# Substitutions in a minibinder designed against a DUF177 domain-containing protein

The target was a DUF177 domain-containing protein from Candidatus Bipolaricaulota, possibly a single domain of it.

Target sequence: MRFDLSALRGDPGRPFNLSQDVDLPVVEWQGEALRVLGPVHVEATAVYQEEGVLLRVSVRARVRRTCSRCLAELVENVAEDGTLEVNPDEIAGAYLELGPFIEAGLRLGLSPKPLCTLGCLGICPECGADLNRERHREGCHGQTKRLDPRLAKLRELLDEPPSER

The site comprised a helical stretch (Pro100 to Gly109), neighbouring strands (including Trp29, Val57 and Ala79 to Glu85) and loops (Gln30 and Leu110 to Lys113).

Starting 64-residue minibinder: NRAFLMFLIQIMDRRAEKYLSDDPEALRLIQSRLRIVEGTDFKSKKEIMEAIFSVQREMYPLVP

This is the structural model for those sequences.
Amino acid sequence: MRFDLSALRGDPGRPFNLSQDVDLPVVEWQGEALRVLGPVHVEATAVYQEEGVLLRVSVRARVRRTCSRCLAELVENVAEDGTLEVNPDEIAGAYLELGPFIEAGLRLGLSPKPLCTLGCLGICPECGADLNRERHREGCHGQTKRLDPRLAKLRELLDEPPSER
Amino acid sequence: NRAFLMFLIQIMDRRAEKYLSDDPEALRLIQSRLRIVEGTDFKSKKEIMEAIFSVQREMYPLVP
Repeated sequence: MRFDLSALRGDPGRPFNLSQDVDLPVVEWQGEALRVLGPVHVEATAVYQEEGVLLRVSVRARVRRTCSRCLAELVENVAEDGTLEVNPDEIAGAYLELGPFIEAGLRLGLSPKPLCTLGCLGICPECGADLNRERHREGCHGQTKRLDPRLAKLRELLDEPPSER
Repeated sequence: NRAFLMFLIQIMDRRAEKYLSDDPEALRLIQSRLRIVEGTDFKSKKEIMEAIFSVQREMYPLVP
């Protein structure tokens, strides 16, 4: 996707808007290819300033995810935006390529631990029960957990002082 | 390249605050990493993405 900047020079201070749907069927997450449902909606607003262009870019998409606790499928609504200042030298061709900003923005907007619901109890690793719908199977000694112990342990390790580092 | 870096930093700062607001030590750790990346002079967008996504990977285990 390219933003044509040529009109901005003739009208300093006036915002120019672009709204476009972009086909990006897959987004990479942690080495996995996640399916994007439908188009990515991109909005950009540009204003010419004395020393260049101020640009705001926003992206919105629907991405298929798997719940991190119960493995149910879900759709995450990803929305991110940011601003950038573009020097005149960078717009010498009268176009700005937005592709890298769109892709990176979507990847950063993905939740690290998507959940089907905030109170998801997950699947028992010992008996396999979906604790959102049923109780532990007979003979199971597992407990209903709200936080994976491995994630709590990793948090402890990451709290080490930077000076060890 | 600077514009691209600052675009990604803005997003990461918001994400860190959103996910780590209840763990001030974790938030400070990730923010410190972002300030180091912000101050680095990268030569390509690829290097910028690698650095930013490395911080994201460090943040992932800290999210409750």

The binder engaged this site through helix 1, helix 3 and its C-terminal loop. All structures and outcomes described here were computed, and none was measured. Each candidate was built from and compared with the baseline, the best design up to that point.

## Candidate 1: E38A

Binder Glu38, in helix 2, had no persistent target contact. The binder with E38A was predicted to match the baseline. Alanine likewise stayed clear of the target, probably explaining the tolerance. The substitution was not kept.

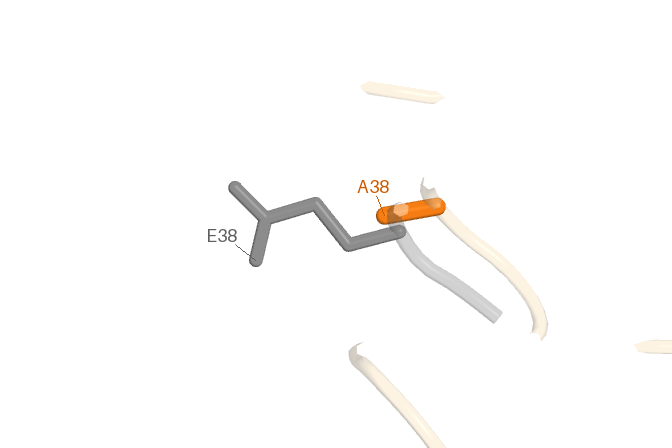
E38A, with the old side chain gray and the new one orange; target residues, blue in other close-ups, were too distant to draw. Each close-up shows one of several predicted models, with close polar atoms joined by dashes; some don't hold up in repeat predictions, and the text doesn't count them.

## Candidate 2: F4W and R14N

In helix 1, Phe4 rested on target Pro100, Phe101 and Ala104, while Arg14 formed a salt bridge with target Glu80 and a hydrogen bond to the Asp81 backbone. Engineered into the baseline, F4W and R14N greatly loosened predicted binding and were discarded. No reliable binding mode emerged. Tryptophan may have been too bulky, or asparagine too short and uncharged to replace arginine.

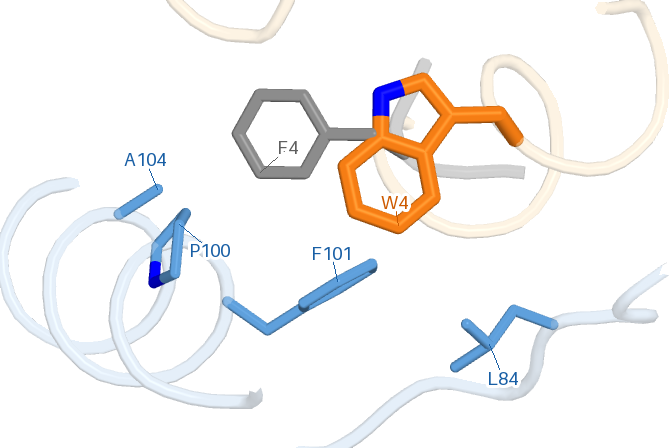
F4W overlaid on the earlier pose, with target Leu84, Pro100, Phe101 and Ala104.

## Candidate 3: Q56E and P64Q

Gln56 in helix 3 lay against target Trp29, and the binder's terminal Pro64 grazed Lys113. The computed effect of Q56E and P64Q on binding was neutral, and neither was kept. Glu56 exchanged the Trp29 contact for a salt bridge with target Arg107, perhaps an even trade, while Gln64 remained peripheral.

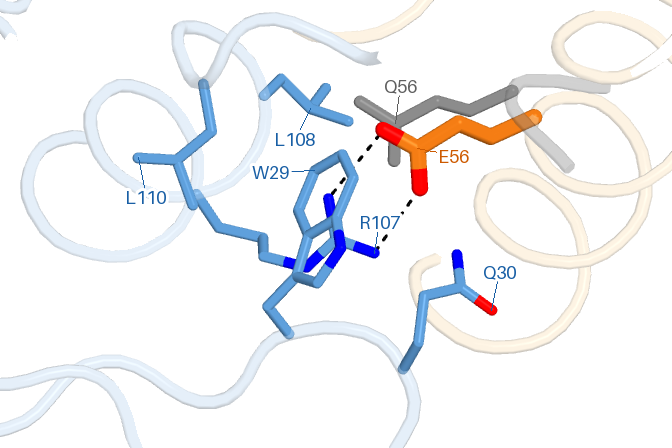
Q56E with target Trp29, Gln30 and Arg107.

## Candidate 4: A3L and F7L

In helix 1, Ala3 touched target Leu84, and Phe7 sat among target Val57, Gly82, Leu84 and Phe101. The binder with A3L and F7L was predicted to underperform the baseline by a wide margin and was dropped. Its placement was uncertain. Crowding at position 3 or loss of the aromatic ring at position 7 could have been responsible.

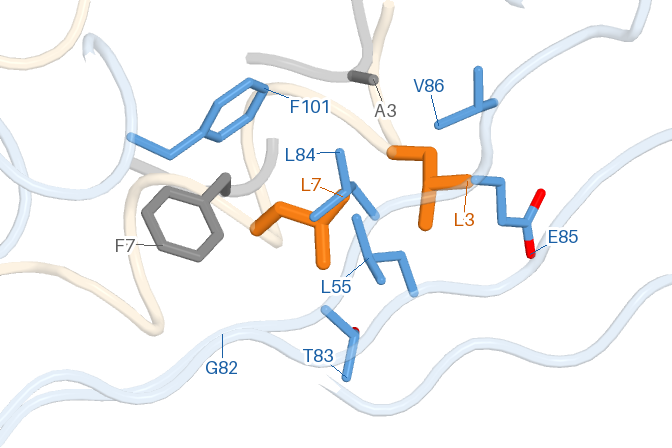
A3L and F7L overlaid on the earlier pose, with target Gly82, Leu84 and Phe101.

## Candidate 5: F4L

Binder Phe4 covered target Pro100, Phe101 and Ala104. Introduced into the baseline, F4L preserved modelled binding but was not adopted. Leucine still reached Pro100 and Phe101, suggesting that neither the ring nor its Ala104 contact was essential.

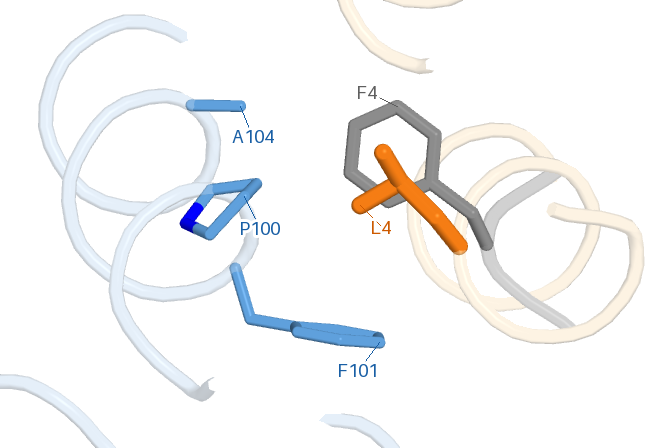
F4L with target Pro100, Phe101 and Ala104.

## Candidate 6: L8T and D23N

Leu8 in helix 1 contacted target Ala104 and Leu108; binder loop residue Asp23 had no lasting target partner. The predicted effect of L8T and D23N was a large reduction in binding, so both were rejected. The complex was poorly defined. Small, polar threonine plausibly suited the hydrophobic patch less well, although D23N could have contributed.

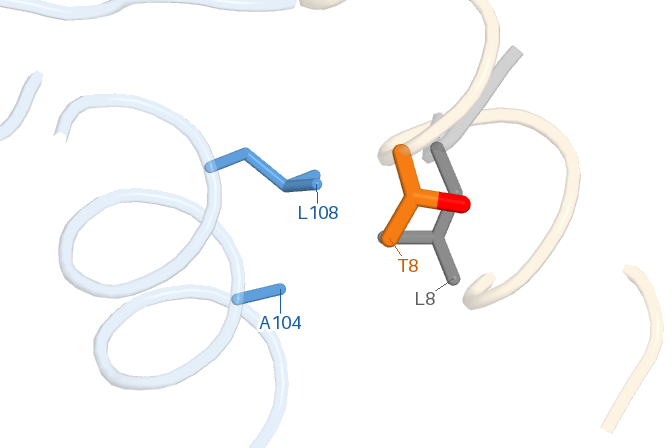
L8T with target Ala104 and Leu108.

## Candidate 7: Y60T

Tyr60 in helix 3 leaned on target Pro112. The binder with Y60T was predicted to outbind the baseline by a large margin and replaced it. Threonine retained the Pro112 contact and added a hydrogen bond to target Gln30, against which binder Arg57 also settled. The smaller side chain probably let helix 3 fit this loop better while placing a hydroxyl within bonding distance.

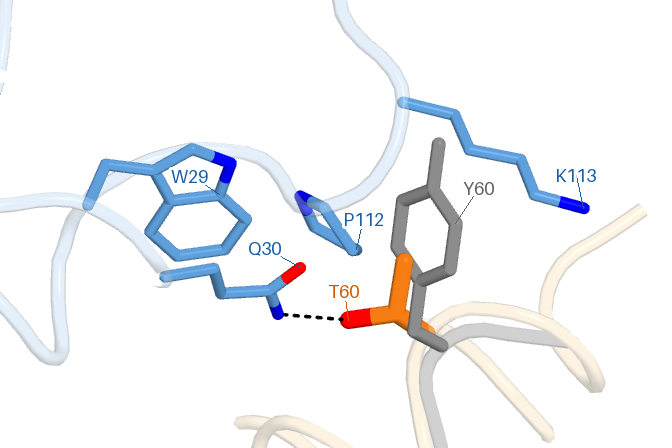
Y60T with target Trp29, Gln30, Pro112 and Lys113.

## Candidate 8: F53R and V63L

Phe53 in helix 3 covered target Ala104, Arg107 and Leu108. Binder loop residue Val63 touched target Pro112 and Lys113, with a backbone hydrogen bond to the latter. Engineered into the baseline, F53R and V63L sharply weakened predicted binding and were discarded. Arg53 left the patch, possibly repelled by Arg107, while Leu63 kept its packing but lost the hydrogen bond. Either loss could have mattered.

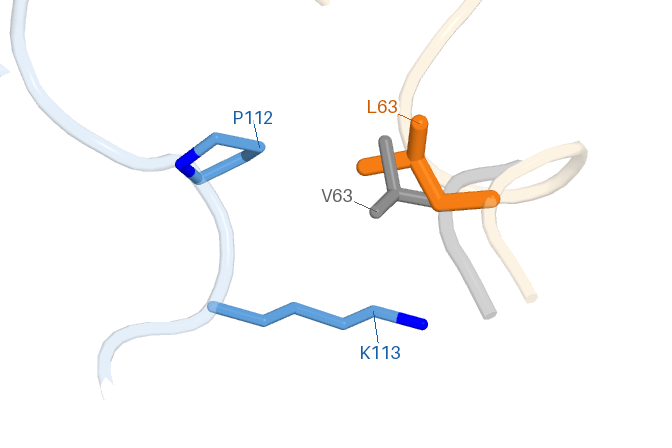
V63L with target Pro112 and Lys113.

## Candidate 9: R15Q

Arg15 in helix 1 formed a salt bridge with target Glu80 and hydrogen bonds to the Leu108 and Gly109 backbones. Judged against the baseline, the computed effect of R15Q was neutral, and arginine stayed. Glutamine hydrogen-bonded to Glu80, suggesting that an uncharged polar partner sufficed.

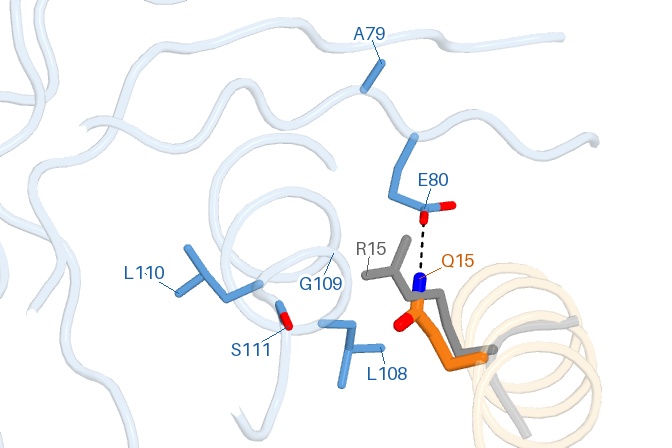
R15Q with target Glu80, Leu108 and Gly109.

## Candidate 10: I52W

Ile52 in helix 3 abutted target Leu108. The binder with I52W was predicted to fall far short of the baseline and was dropped. Despite its size, tryptophan only skimmed Leu108, and binder Leu8 lost contact with target Ala104. The ring probably fitted poorly and disturbed neighbouring packing.

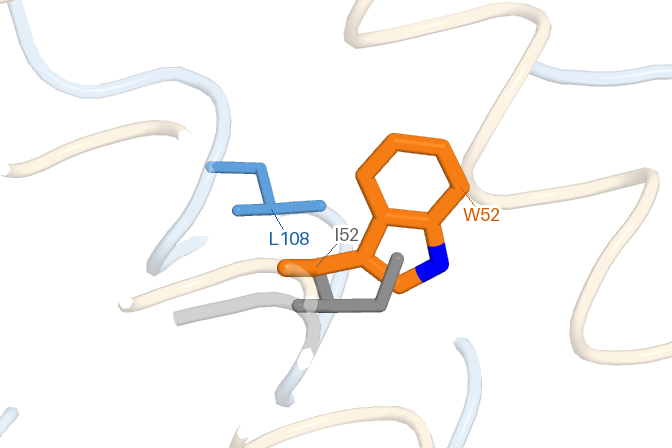
I52W with target Leu108.

## Candidate 11: L8N and D41E

Binder Leu8 lay on target Ala104 and Leu108, whereas Asp41, in a binder loop, made no consistent contact. Together, L8N and D41E greatly loosened modelled binding and were rejected. The binder could not be placed reliably. As in candidate 6, a polar residue facing a hydrophobic patch was the likely cause, though it was not tested alone.

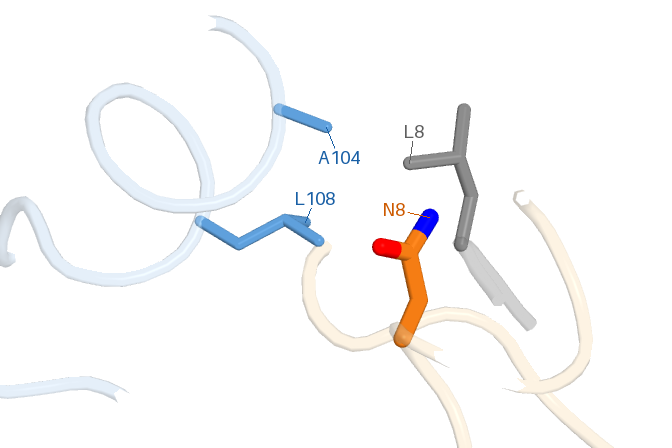
L8N with target Ala104 and Leu108.

## Candidate 12: I52L

Binder Ile52, beside target Leu108, was exchanged for its isomer. The predicted effect of I52L was a reduction in binding, so isoleucine stayed. Leucine still touched Leu108, but binder Phe53 lost target Ala104 and binder Arg15 lost its bond to the Leu108 backbone. Shape therefore seemed to matter as well as hydrophobicity.

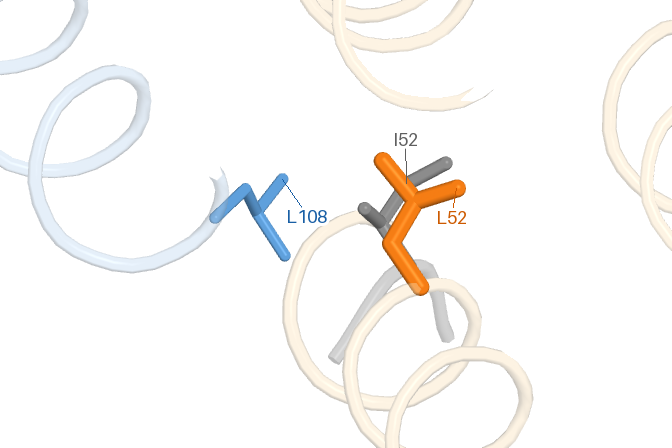
I52L with target Leu108.

## Candidate 13: L8M and D22G

Binder Leu8 met target Ala104 and Leu108, and binder loop residue Asp22 had no stable contact. The binder with L8M and D22G was predicted to outbind the baseline, and both substitutions were carried forward. Methionine kept both contacts, glycine made no lasting ones, and binder Arg15 gained packing against target Glu80 and a hydrogen bond to the Ala79 backbone. Flexible, nonpolar methionine may have fitted better, or glycine may have relaxed the loop; their contributions were not separated.

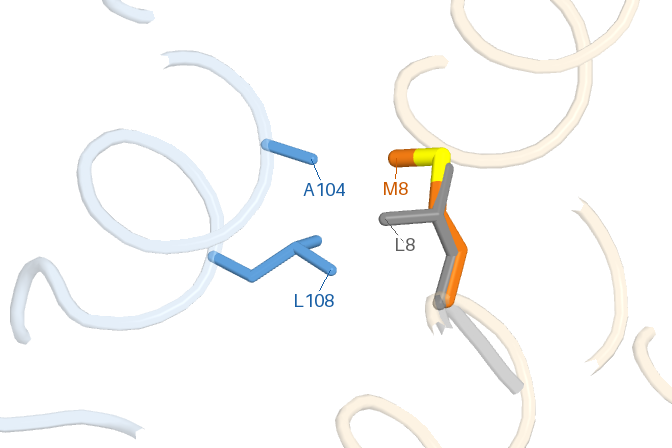
L8M with target Ala104 and Leu108.

## Candidate 14: R15Q and F53Y

Binder Arg15 engaged target Ala79, Glu80 and Gly109, while binder Phe53 rested on target Arg107 and Leu108. Engineered into the baseline, R15Q and F53Y preserved predicted binding but were not retained. Glutamine again bonded to Glu80 and tyrosine kept the ring's contacts, apparently conserving what each position needed.

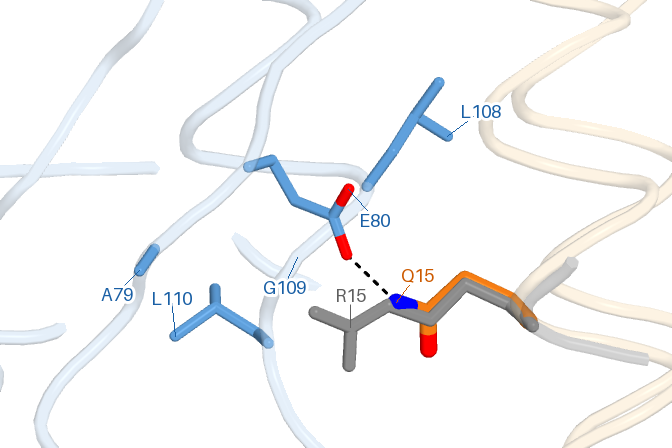
R15Q with target Ala79, Glu80 and Gly109.

## Candidate 15: I52E and F53M

In helix 3, Ile52 touched target Leu108, and Phe53 touched both Arg107 and Leu108. The computed effect of I52E and F53M was a reduction in binding, and both were dropped. Glu52 lay against both target residues and formed a salt bridge with Arg107, but Met53 held no persistent contact. The new charge pair apparently did not offset losing the ring, the isoleucine or both.

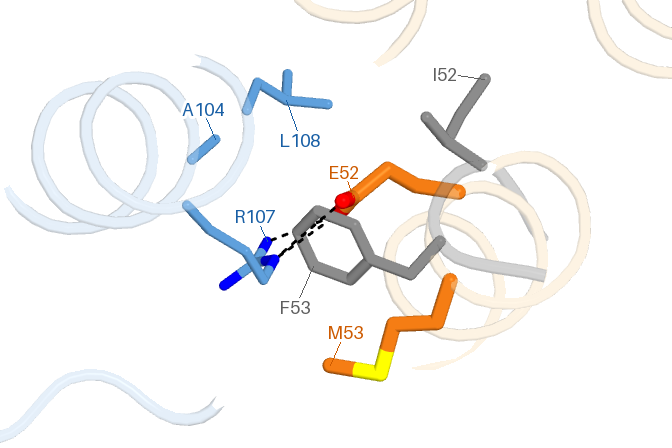
I52E and F53M with target Ala104, Arg107 and Leu108.

## Candidate 16: P64Q

Binder Pro64 only brushed target Lys113. The binder with P64Q was predicted to match the baseline, which stayed in place. Glutamine made marginal contact with target Arg69, consistent with a terminal residue that contributed little.

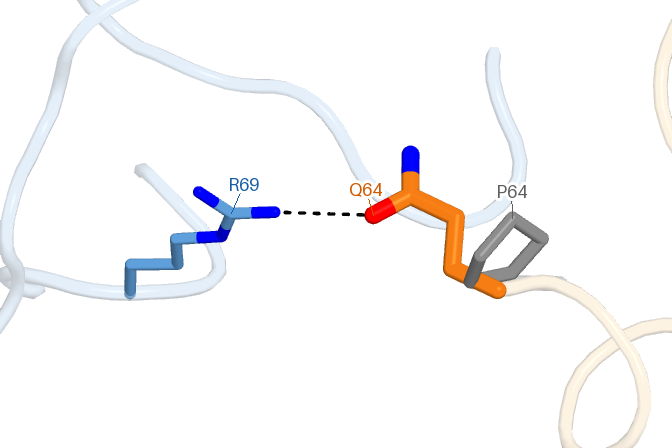
P64Q with target Arg69.

## Candidate 17: Q56N

In this baseline, binder Gln56 hydrogen-bonded to the backbone of target Arg107. Introducing Q56N greatly loosened predicted binding, and it was rejected. Asparagine lost that bond and scarcely reached target Trp29, Gln30 and Leu108, while the contacts of binder Arg15 shifted. Because glutamate had been tolerated in candidate 3, on an earlier baseline, length probably mattered more than charge.

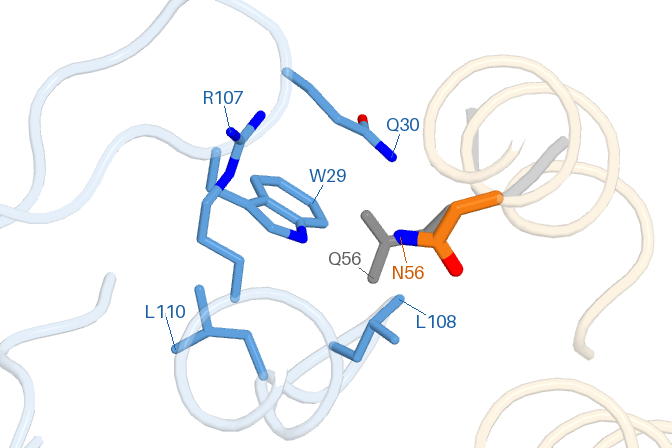
Q56N with target Trp29, Gln30, Arg107 and Leu108.

## Candidate 18: F4L and F53Y

Binder Phe4 contacted target Pro100, Phe101 and Ala104, and binder Phe53 contacted target Arg107 and Leu108. The modelled effect of F4L and F53Y was neutral, leaving the baseline unchanged. Leu4 again gave up only Ala104. Tyr53 kept its packing and added a hydrogen bond to target Glu103, which brought no evident gain.

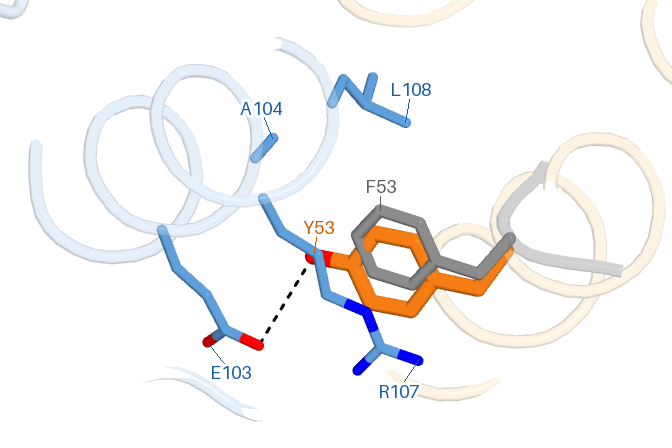
F53Y with target Glu103, Arg107 and Leu108.

## Final design and interface preferences

The best design carried L8M, D22G and Y60T. It was predicted to bind far better than the starting binder, with a confidently modelled interface.

Final sequence: NRAFLMFMIQIMDRRAEKYLSGDPEALRLIQSRLRIVEGTDFKSKKEIMEAIFSVQREMTPLVP

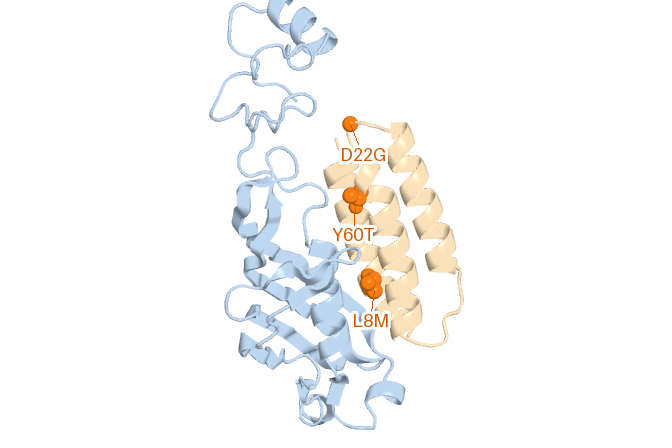
The final complex, with the target pale blue, the binder pale orange and side chains differing from the start as orange spheres.

On binder helix 1, the predictions favored a nonpolar face against target Pro100, Phe101, Ala104 and Leu108: phenylalanine or leucine at position 4, phenylalanine at 7, and methionine or leucine at 8, alongside the unvaried Ile11 and Met12. Binder Gln10 and Arg14 made polar contacts with the target strand, and either arginine or glutamine at 15 served target Glu80.

On helix 3, they favored isoleucine at 52 and an aromatic ring at 53 over target Leu108, and a glutamine-length polar side chain at 56 reaching target Arg107. Threonine at 60, bonding to target Gln30, gave the clearest predicted gain. Binder Val63 held the target loop at Pro112 and Lys113, whereas binder positions 38 and 64 tolerated change.

The predictions argued against enlarging or reshaping residue 52 and shortening residue 56. With less certainty, because the evidence came from paired substitutions, they also disfavored polar residues at 8, nonaromatic residues at 53, F4W with R14N, and A3L with F7L.